User: The target is the CRM domain of chloroplastic CRS2-associated factor 1 from Arabidopsis thaliana.

Target sequence: EGLTRQEATNMRRKGRELMPICKLGKNGVYCDLVKNVKEAFEVCELVRIDCQGMKGSDFRKIGAKLKDLVPCVLVSFENEQILIWRGREWKSSLTTP

Starting minibinder: PSLEEEVEEEAMEKIRKFLKDGFIGKALKEAFKVFRERFPDMPDDEIVDKVWALIREVEEELQ

Folding the sequences together gives this model.
């Protein structure tokens, strides 16, 4: 998926204001990451995942798992946060009356 | 109680159920459906904003 530099910059800025849909840290609540992301993409174009406190190797493994299992565009991997975009051609079944 | 208040409470029930287990994505989807069912003409962006505000409230309560 081809993001322009301007699009990517805007998404990173918006992503910093997003509430994360999942927290994967040491004391975070367990969640099924792939299922949670797929559900969120039904209503949101851009999703953030909070991996605060996670080791860098584990953080990269989560990113790789997401790329393998969820059709998405990885916008950012920074500061133990994952920002993913659903893609340009998504159409939600929930947004059509 | 007003219709909006009833819808918000029903949405809050869904949100509490799924946030308890860390399923924010499911909470978003299910709460969105509650609003859409009762308010078929409400713009999508408005529903999403309302649902996020409710999710914030529940997260504050659970902490």
């Amino acid at each position: 998926e081809g993001l322009t530099r301007q699009e990517a910059t805007n998404m990173r800025r918006k992503g910093r204001e997003l509430m994360p849909i999942c927290k994967l840290g040491k004391n975070g609540v367990y969640c099924d990451l792939v299922k949670n992301v797929k559900e969120a993409f039904e209503v949101c174009e851009l999703v953030r995942i909070d991996c605060q406190g996670m080791k860098g190797s584990d953080f990269r493994k989560i990113g790789a798992k997401l790329k393998d299992l969820v059709p998405c565009v990885l916008v950012s991997f920074e500061n133990e946060q994952i920002l993913i975009w659903r893609g340009r051609e998504w159409k939600s079944s929930l947004t059509t009356p | 109680p007003s219709l909006e208040e009833e819808v918000e409470e029903e949405a809050m029930e869904k949100i509490r159920k799924f946030l308890k287990d860390g399923f924010i994505g499911k909470a978003l989807k299910e709460a969105f459906k509650v609003f859409r069912e009762r308010f078929p003409d409400m713009p999508d962006d408005e529903i999403v904003d309302k649902v996020w505000a409710l999710i914030r409230e529940v997260e504050e309560e659970l902490q």

Where does the binder sit?

Model: On a largely hydrophobic patch formed by target Met19, Ile21, Ala40, Val43, Cys44 and Leu94, alongside polar Asn36 and acidic Glu39 and Glu42. All structures and binding outcomes here are computed, not measured.

The binder's second helix supplies most contacts, while its third covers target Met19. Mutations always refer to the binder, and each variant is compared with the template, the best design so far.

User: Should the I24V, W52H, E59D variant be considered a downgrade?

Model: Yes, a slight predicted downgrade. In the template, Ile24 in helix 2 rests against target Ile21, while Trp52 and Glu59 in helix 3 meet target Met19. All three side chains shrink, possibly loosening that cover, but the variant cannot be placed reliably.

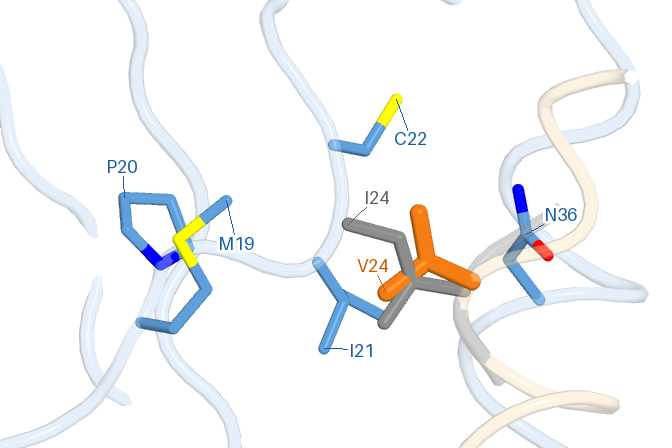
I24V near target Met19, Ile21 and Asn36, with the old side chain gray, the new one orange and target residues blue. Only one of the repeated predictions is pictured each time, with dashes for its possible hydrogen bonds; the discussion ignores those that don't recur across predictions.

User: Is the I24V, K26R, W52H variant a weaker or stronger partner?

Model: Slightly weaker, the prediction suggests. Binder Lys26 in helix 2 lies against target Glu39, and arginine preserves its charge. Suspicion therefore falls on the two recurring mutations, although the new contacts are uncertain.

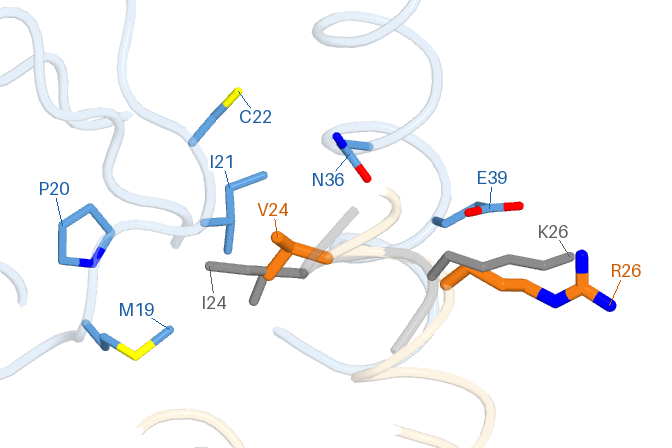
I24V and K26R with target Ile21, Asn36 and Glu39.

User: Is combining G25M, W52F and R56M neutral for binding?

Model: No, it is predicted to be detrimental. Binder Gly25 hydrogen-bonds through its backbone to target Asn36, an approach that a side chain might obstruct. The other mutations shrink the ring covering target Met19 and remove a nearby charge. Without a dependable structure, the cause stays open.

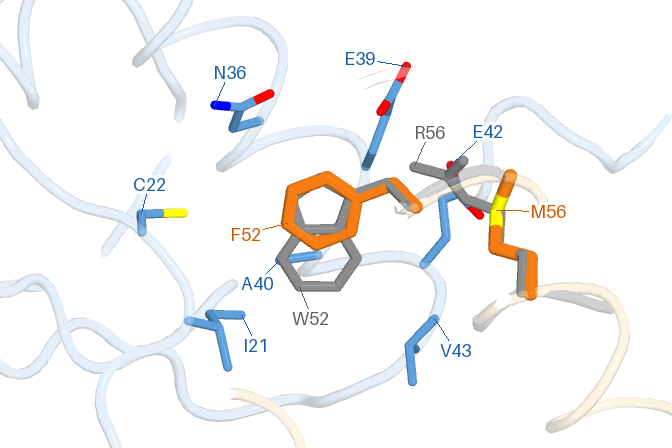
W52F and R56M, with the old binder laid onto the new pose, near target Ile21, Glu39 and Val43.

User: Summarise the binding consequence of just I24V and W52H.

Model: Reduced predicted binding. Binder Trp52 spans target Met19 and Cys44, and the smaller, more polar histidine probably suits those sulfur-containing side chains less well. The new arrangement is unresolved, however, and I24V could contribute.

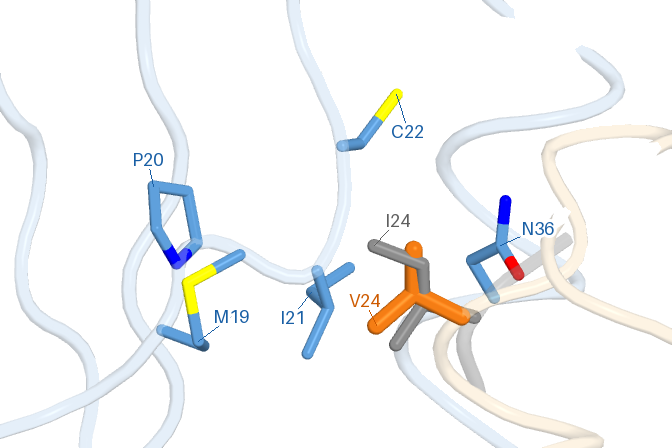
I24V beside target Met19, Ile21 and Asn36.

User: Would you expect D21W with F32Y to destabilise the complex?

Model: Yes, destabilisation is expected. Binder Asp21 in helix 1 has no lasting contact, whereas Phe32 in helix 2 nestles against target Val43 and Leu94. Burying a tyrosine hydroxyl there could be costly, but no trustworthy pose separates that from the added tryptophan.

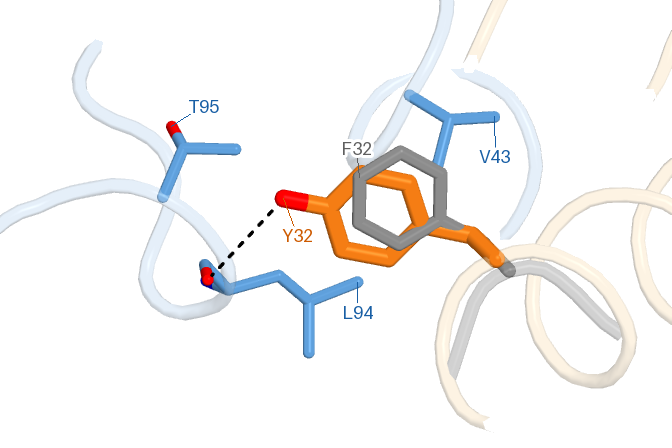
F32Y with target Val43, Leu94 and Thr95.

User: Is the D21Q, I24V variant a downgrade from the template?

Model: No, essentially a lateral move in the predictions. Binder Gln21 stays disengaged. Val24 keeps target Ile21, adds Met19, and trades a backbone hydrogen bond to Asn36 for one with Ile21. Valine seems tolerated, which points to W52H in the earlier losses.

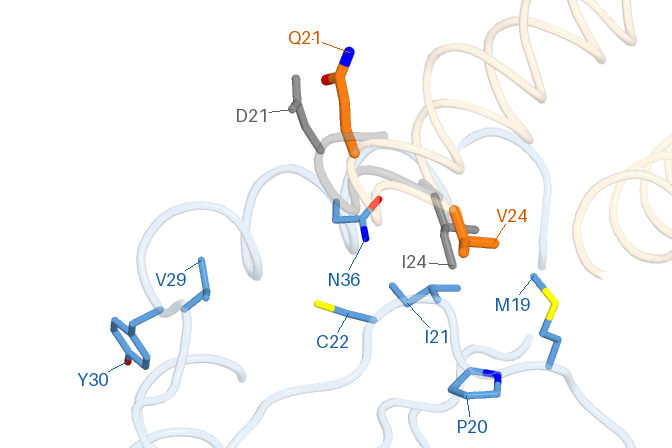
I24V and D21Q with target Met19, Ile21, Tyr30 and Asn36.

User: Do F23V and V48I make a weaker or stronger partner?

Model: Apparently neither, as modelled. In the binder's loop, Phe23 leans on target Asp32, while valine only grazes Asn36, so the ring looks dispensable. Binder position 48 in helix 3 hardly reaches target Val43 with either side chain.

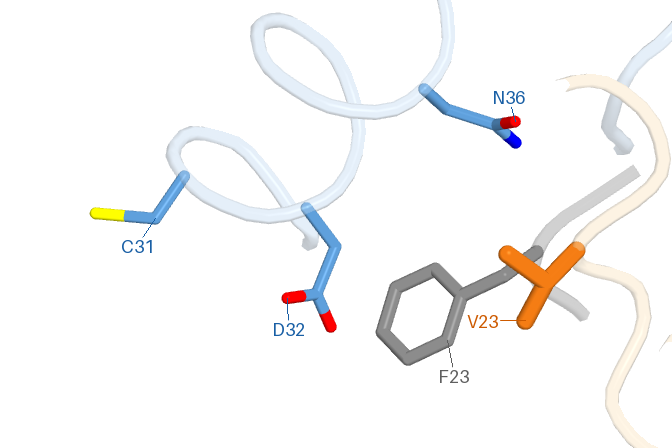
F23V near target Cys31, Asp32 and Asn36.

User: Is K29H with E59V a neutral change?

Model: No, its computed effect is detrimental. Binder Lys29 in helix 2 forms a salt bridge with target Glu39, which a mostly uncharged histidine would struggle to keep. Binder Val59 may also fit target Met19 differently. The variant's placement is too uncertain to confirm either idea.

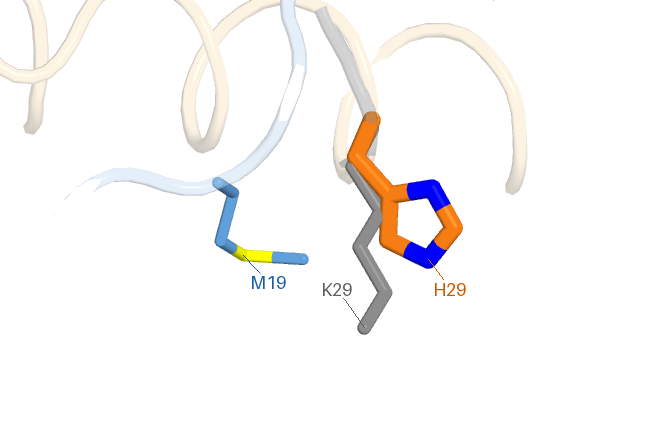
K29H, with the old binder laid onto the new pose and target Met19 drawn.

User: Summarise what F23A, I24V and E59D do to binding.

Model: Enhanced predicted binding, making this the new template. Binder Ala23 gives up target Asp32, Val24 still meets target Ile21 but lacks the bond to Asn36, and Asp59 stays against target Met19. Binder Lys29 gains a salt bridge with target Glu42. Trimming bulk may help the binder settle, though no single mutation can take the credit.

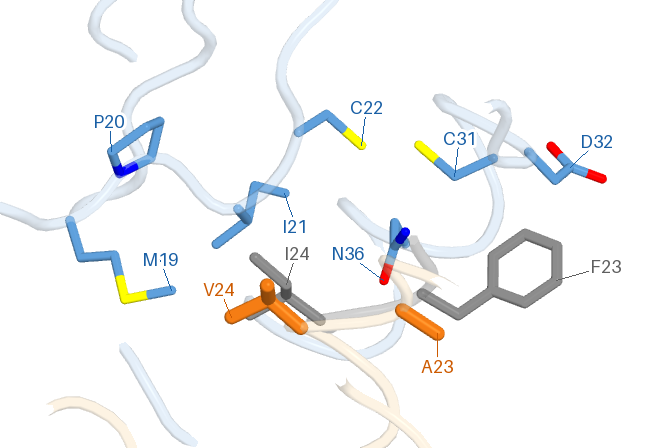
I24V and F23A with target Ile21, Asp32 and Asn36.

User: Would R36L with I55F destabilise the complex?

Model: Yes, severe destabilisation is predicted, leaving no clear binding mode. Binder Arg36 in helix 2 only brushes target Thr96, but Ile55 in helix 3 presses on target Met19. A rigid phenyl ring may overfill that space, although the lost charge could also matter.

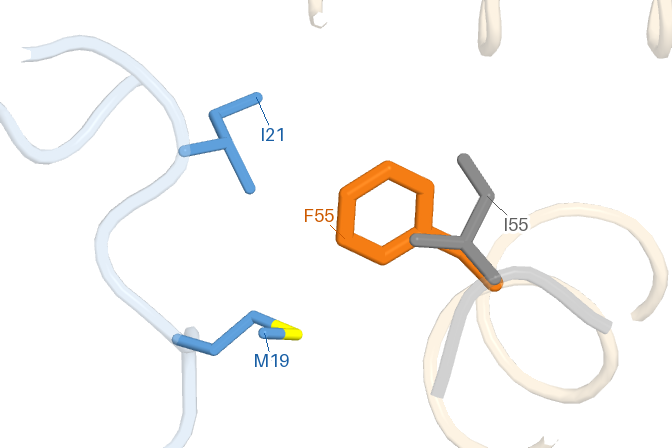
I55F beside target Met19 and Ile21.

User: Should K26R with I55A count as a downgrade?

Model: No, it is modelled as a lateral move. Binder Arg26 stays against target Glu39 without the template's salt bridge, and Ala55 almost loses target Met19. Binder Val24 picks up that methionine and a bond to target Asn36, perhaps compensating.

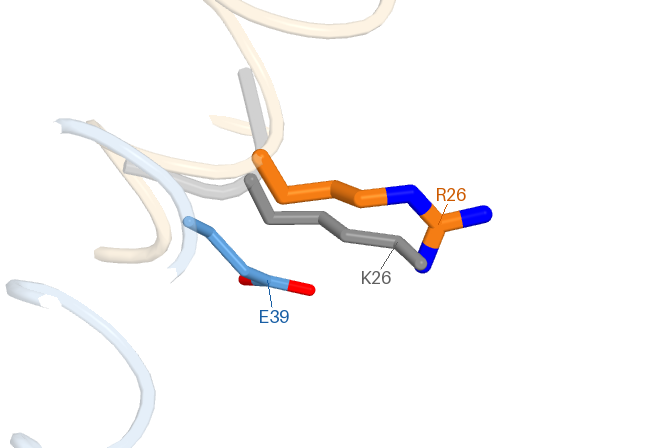
K26R beside target Glu39.

User: Is the E6R, K29V variant a weaker or stronger partner?

Model: Stronger, by prediction, and it becomes the template. Binder Val29 gives up the salt bridge to target Glu42 but still contacts Glu39 and Leu94, so positive charge seems unnecessary here. Binder Val24 gains a backbone bond to target Asn36. Arg6 in binder helix 1 has no stable contact, though an indirect contribution remains possible.

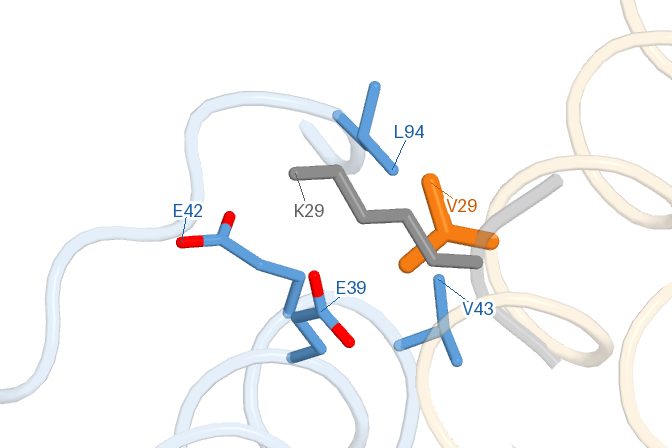
K29V among target Glu39, Glu42, Val43 and Leu94.

User: Are E9A and D44N neutral as far as binding goes?

Model: No, they are predicted to be slightly beneficial, and both enter the template. In binder helix 3, Asp44 scarcely reaches target Thr95, whereas Asn44 rests on it and hydrogen-bonds to its backbone. An amide can donate a hydrogen bond where a carboxylate cannot, which may explain the gain. Binder Ala9 lies off the interface but might steady helix 1.

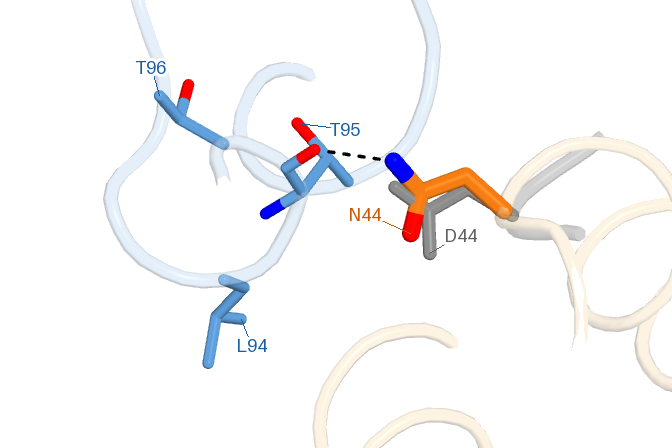
D44N with target Leu94, Thr95 and Thr96.

User: Summarise the consequence of L19W, A23N and G25N.

Model: Greatly reduced predicted binding, with no reliable geometry. Binder Leu19 and Ala23 contribute little direct contact, while Gly25 bonds to target Asn36. Crowding at that glycine is again plausible, though all three mutations add bulk.

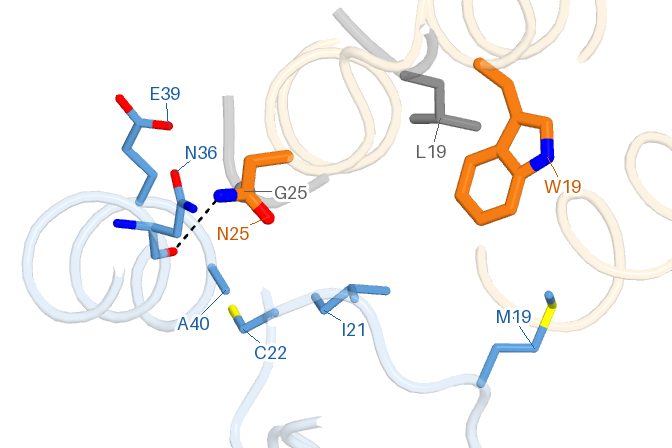
G25N and L19W near target Ile21, Asn36 and Ala40.

User: Would you expect K26R with W52H to destabilise the complex?

Model: Yes, the modelled complex is likely destabilised. Binder His52 keeps target Cys44 but loses Met19. Binder Arg26 forms a salt bridge with target Glu39, yet approaches the like-charged Lys35. Binder Gly22 and Val24 also lose their bonds to target Asn36, and a new salt bridge from binder Asp59 to target Lys23 apparently cannot compensate.

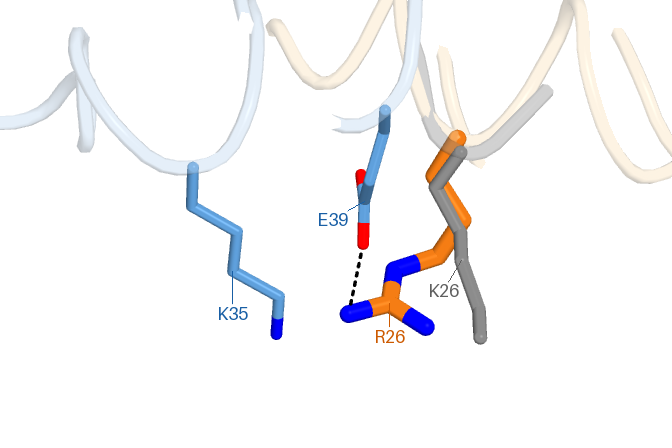
K26R with target Lys35 and Glu39.

User: Is K26R with R56I a downgrade?

Model: No, the prediction is essentially level. In binder helix 3, Ile56 loses arginine's hydrogen bond to the backbone of target Glu17. That may be offset by binder Arg26 forming a salt bridge with target Glu39, and binder Trp52 reaching target Ile21.

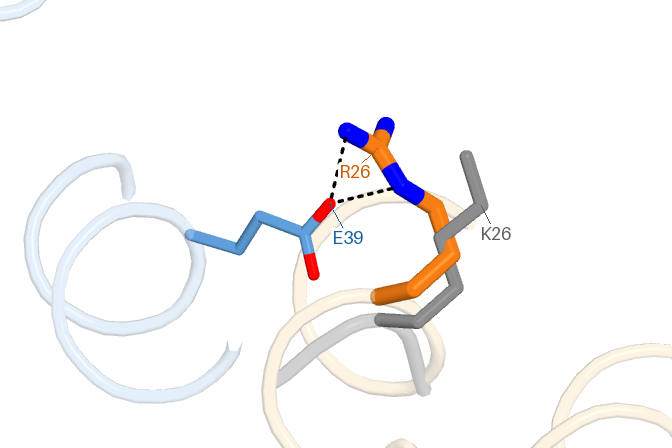
K26R next to target Glu39.

User: Is the G25Y, V29R, R56L variant weaker or stronger?

Model: Far weaker, the prediction suggests. Tyrosine puts a large ring where binder Gly25 approaches target Asn36, arginine replaces the compact valine against target Leu94, and leucine cannot make the side-chain bond to target Glu17. Any could contribute, since the resulting contacts are unclear.

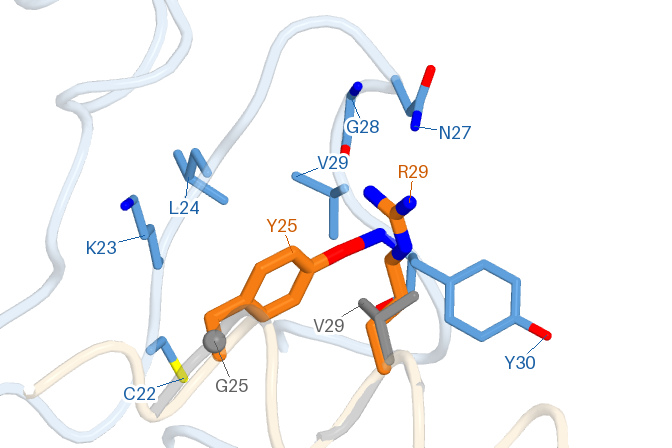
G25Y and V29R, with the old binder laid onto the new pose, near target Lys23, Asn27 and Tyr30.

User: Is I55A with R56I neutral?

Model: No, it is predicted to be highly detrimental, with no settled pose. Each mutation was tolerated alongside K26R, though I55A was in an earlier template. Giving up both the packing on target Met19 and the bond to target Glu17 may leave this stretch of helix 3 unanchored.

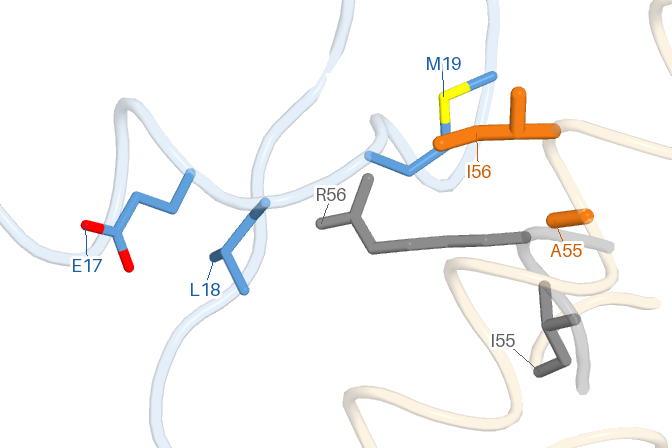
R56I and I55A with target Glu17, Leu18 and Met19.

User: Summarise the binding consequence of D21K, N44S and R56I.

Model: Sharply reduced predicted binding. Binder Ser44 preserves the contacts with target Thr95, but Lys21 loses a faint contact with target Tyr30, and Ile56 loses the bond to target Glu17. Binder Val24, Val29 and Lys33 also release target Asn36, Glu42 and Leu94, respectively. These scattered losses do not fully explain so large a drop.

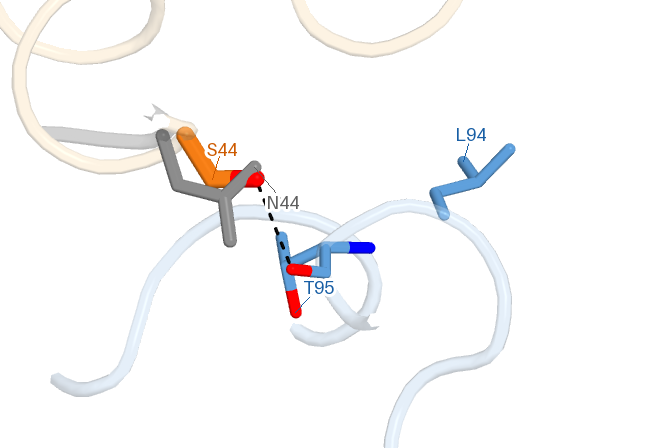
N44S beside target Leu94 and Thr95.

User: Which design is best overall?

Model: The template carrying E6R, E9A, F23A, I24V, K29V, D44N and E59D. It is predicted to bind far better than the start, with moderate confidence in its interface.

Final sequence: PSLEERVEAEAMEKIRKFLKDGAVGKALVEAFKVFRERFPDMPNDEIVDKVWALIREVDEELQ

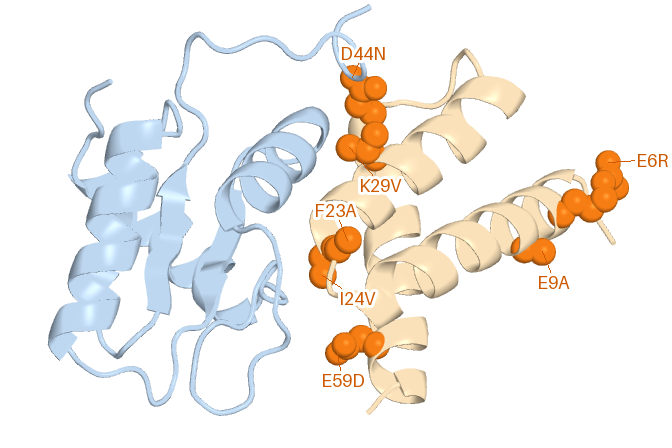
The final complex, with the target pale blue, the binder pale orange and side chains that differ from the start as orange spheres.

User: What does this target want from a binder?

Model: The predictions favor a close backbone approach to target Asn36 through binder Gly22, Val24 and Gly25, with a small residue at position 23. They also favor hydrophobic cover: binder Val24 on target Ile21, Leu28 on target Ala40, Val43 and Cys44, Val29 and Phe32 on target Leu94, and Trp52 and Ile55 on target Met19. Around that core, they suit lysine or arginine at binder position 26 beside target Glu39, and hydrogen-bond donors at 44 and 56 for the backbones of target Thr95 and Glu17.

They argue against replacing binder Gly25, shrinking Trp52 or stripping positions 55 and 56 together, and more tentatively against tyrosine at 32 or phenylalanine at 55. Because every variant combines mutations, these preferences remain inferences.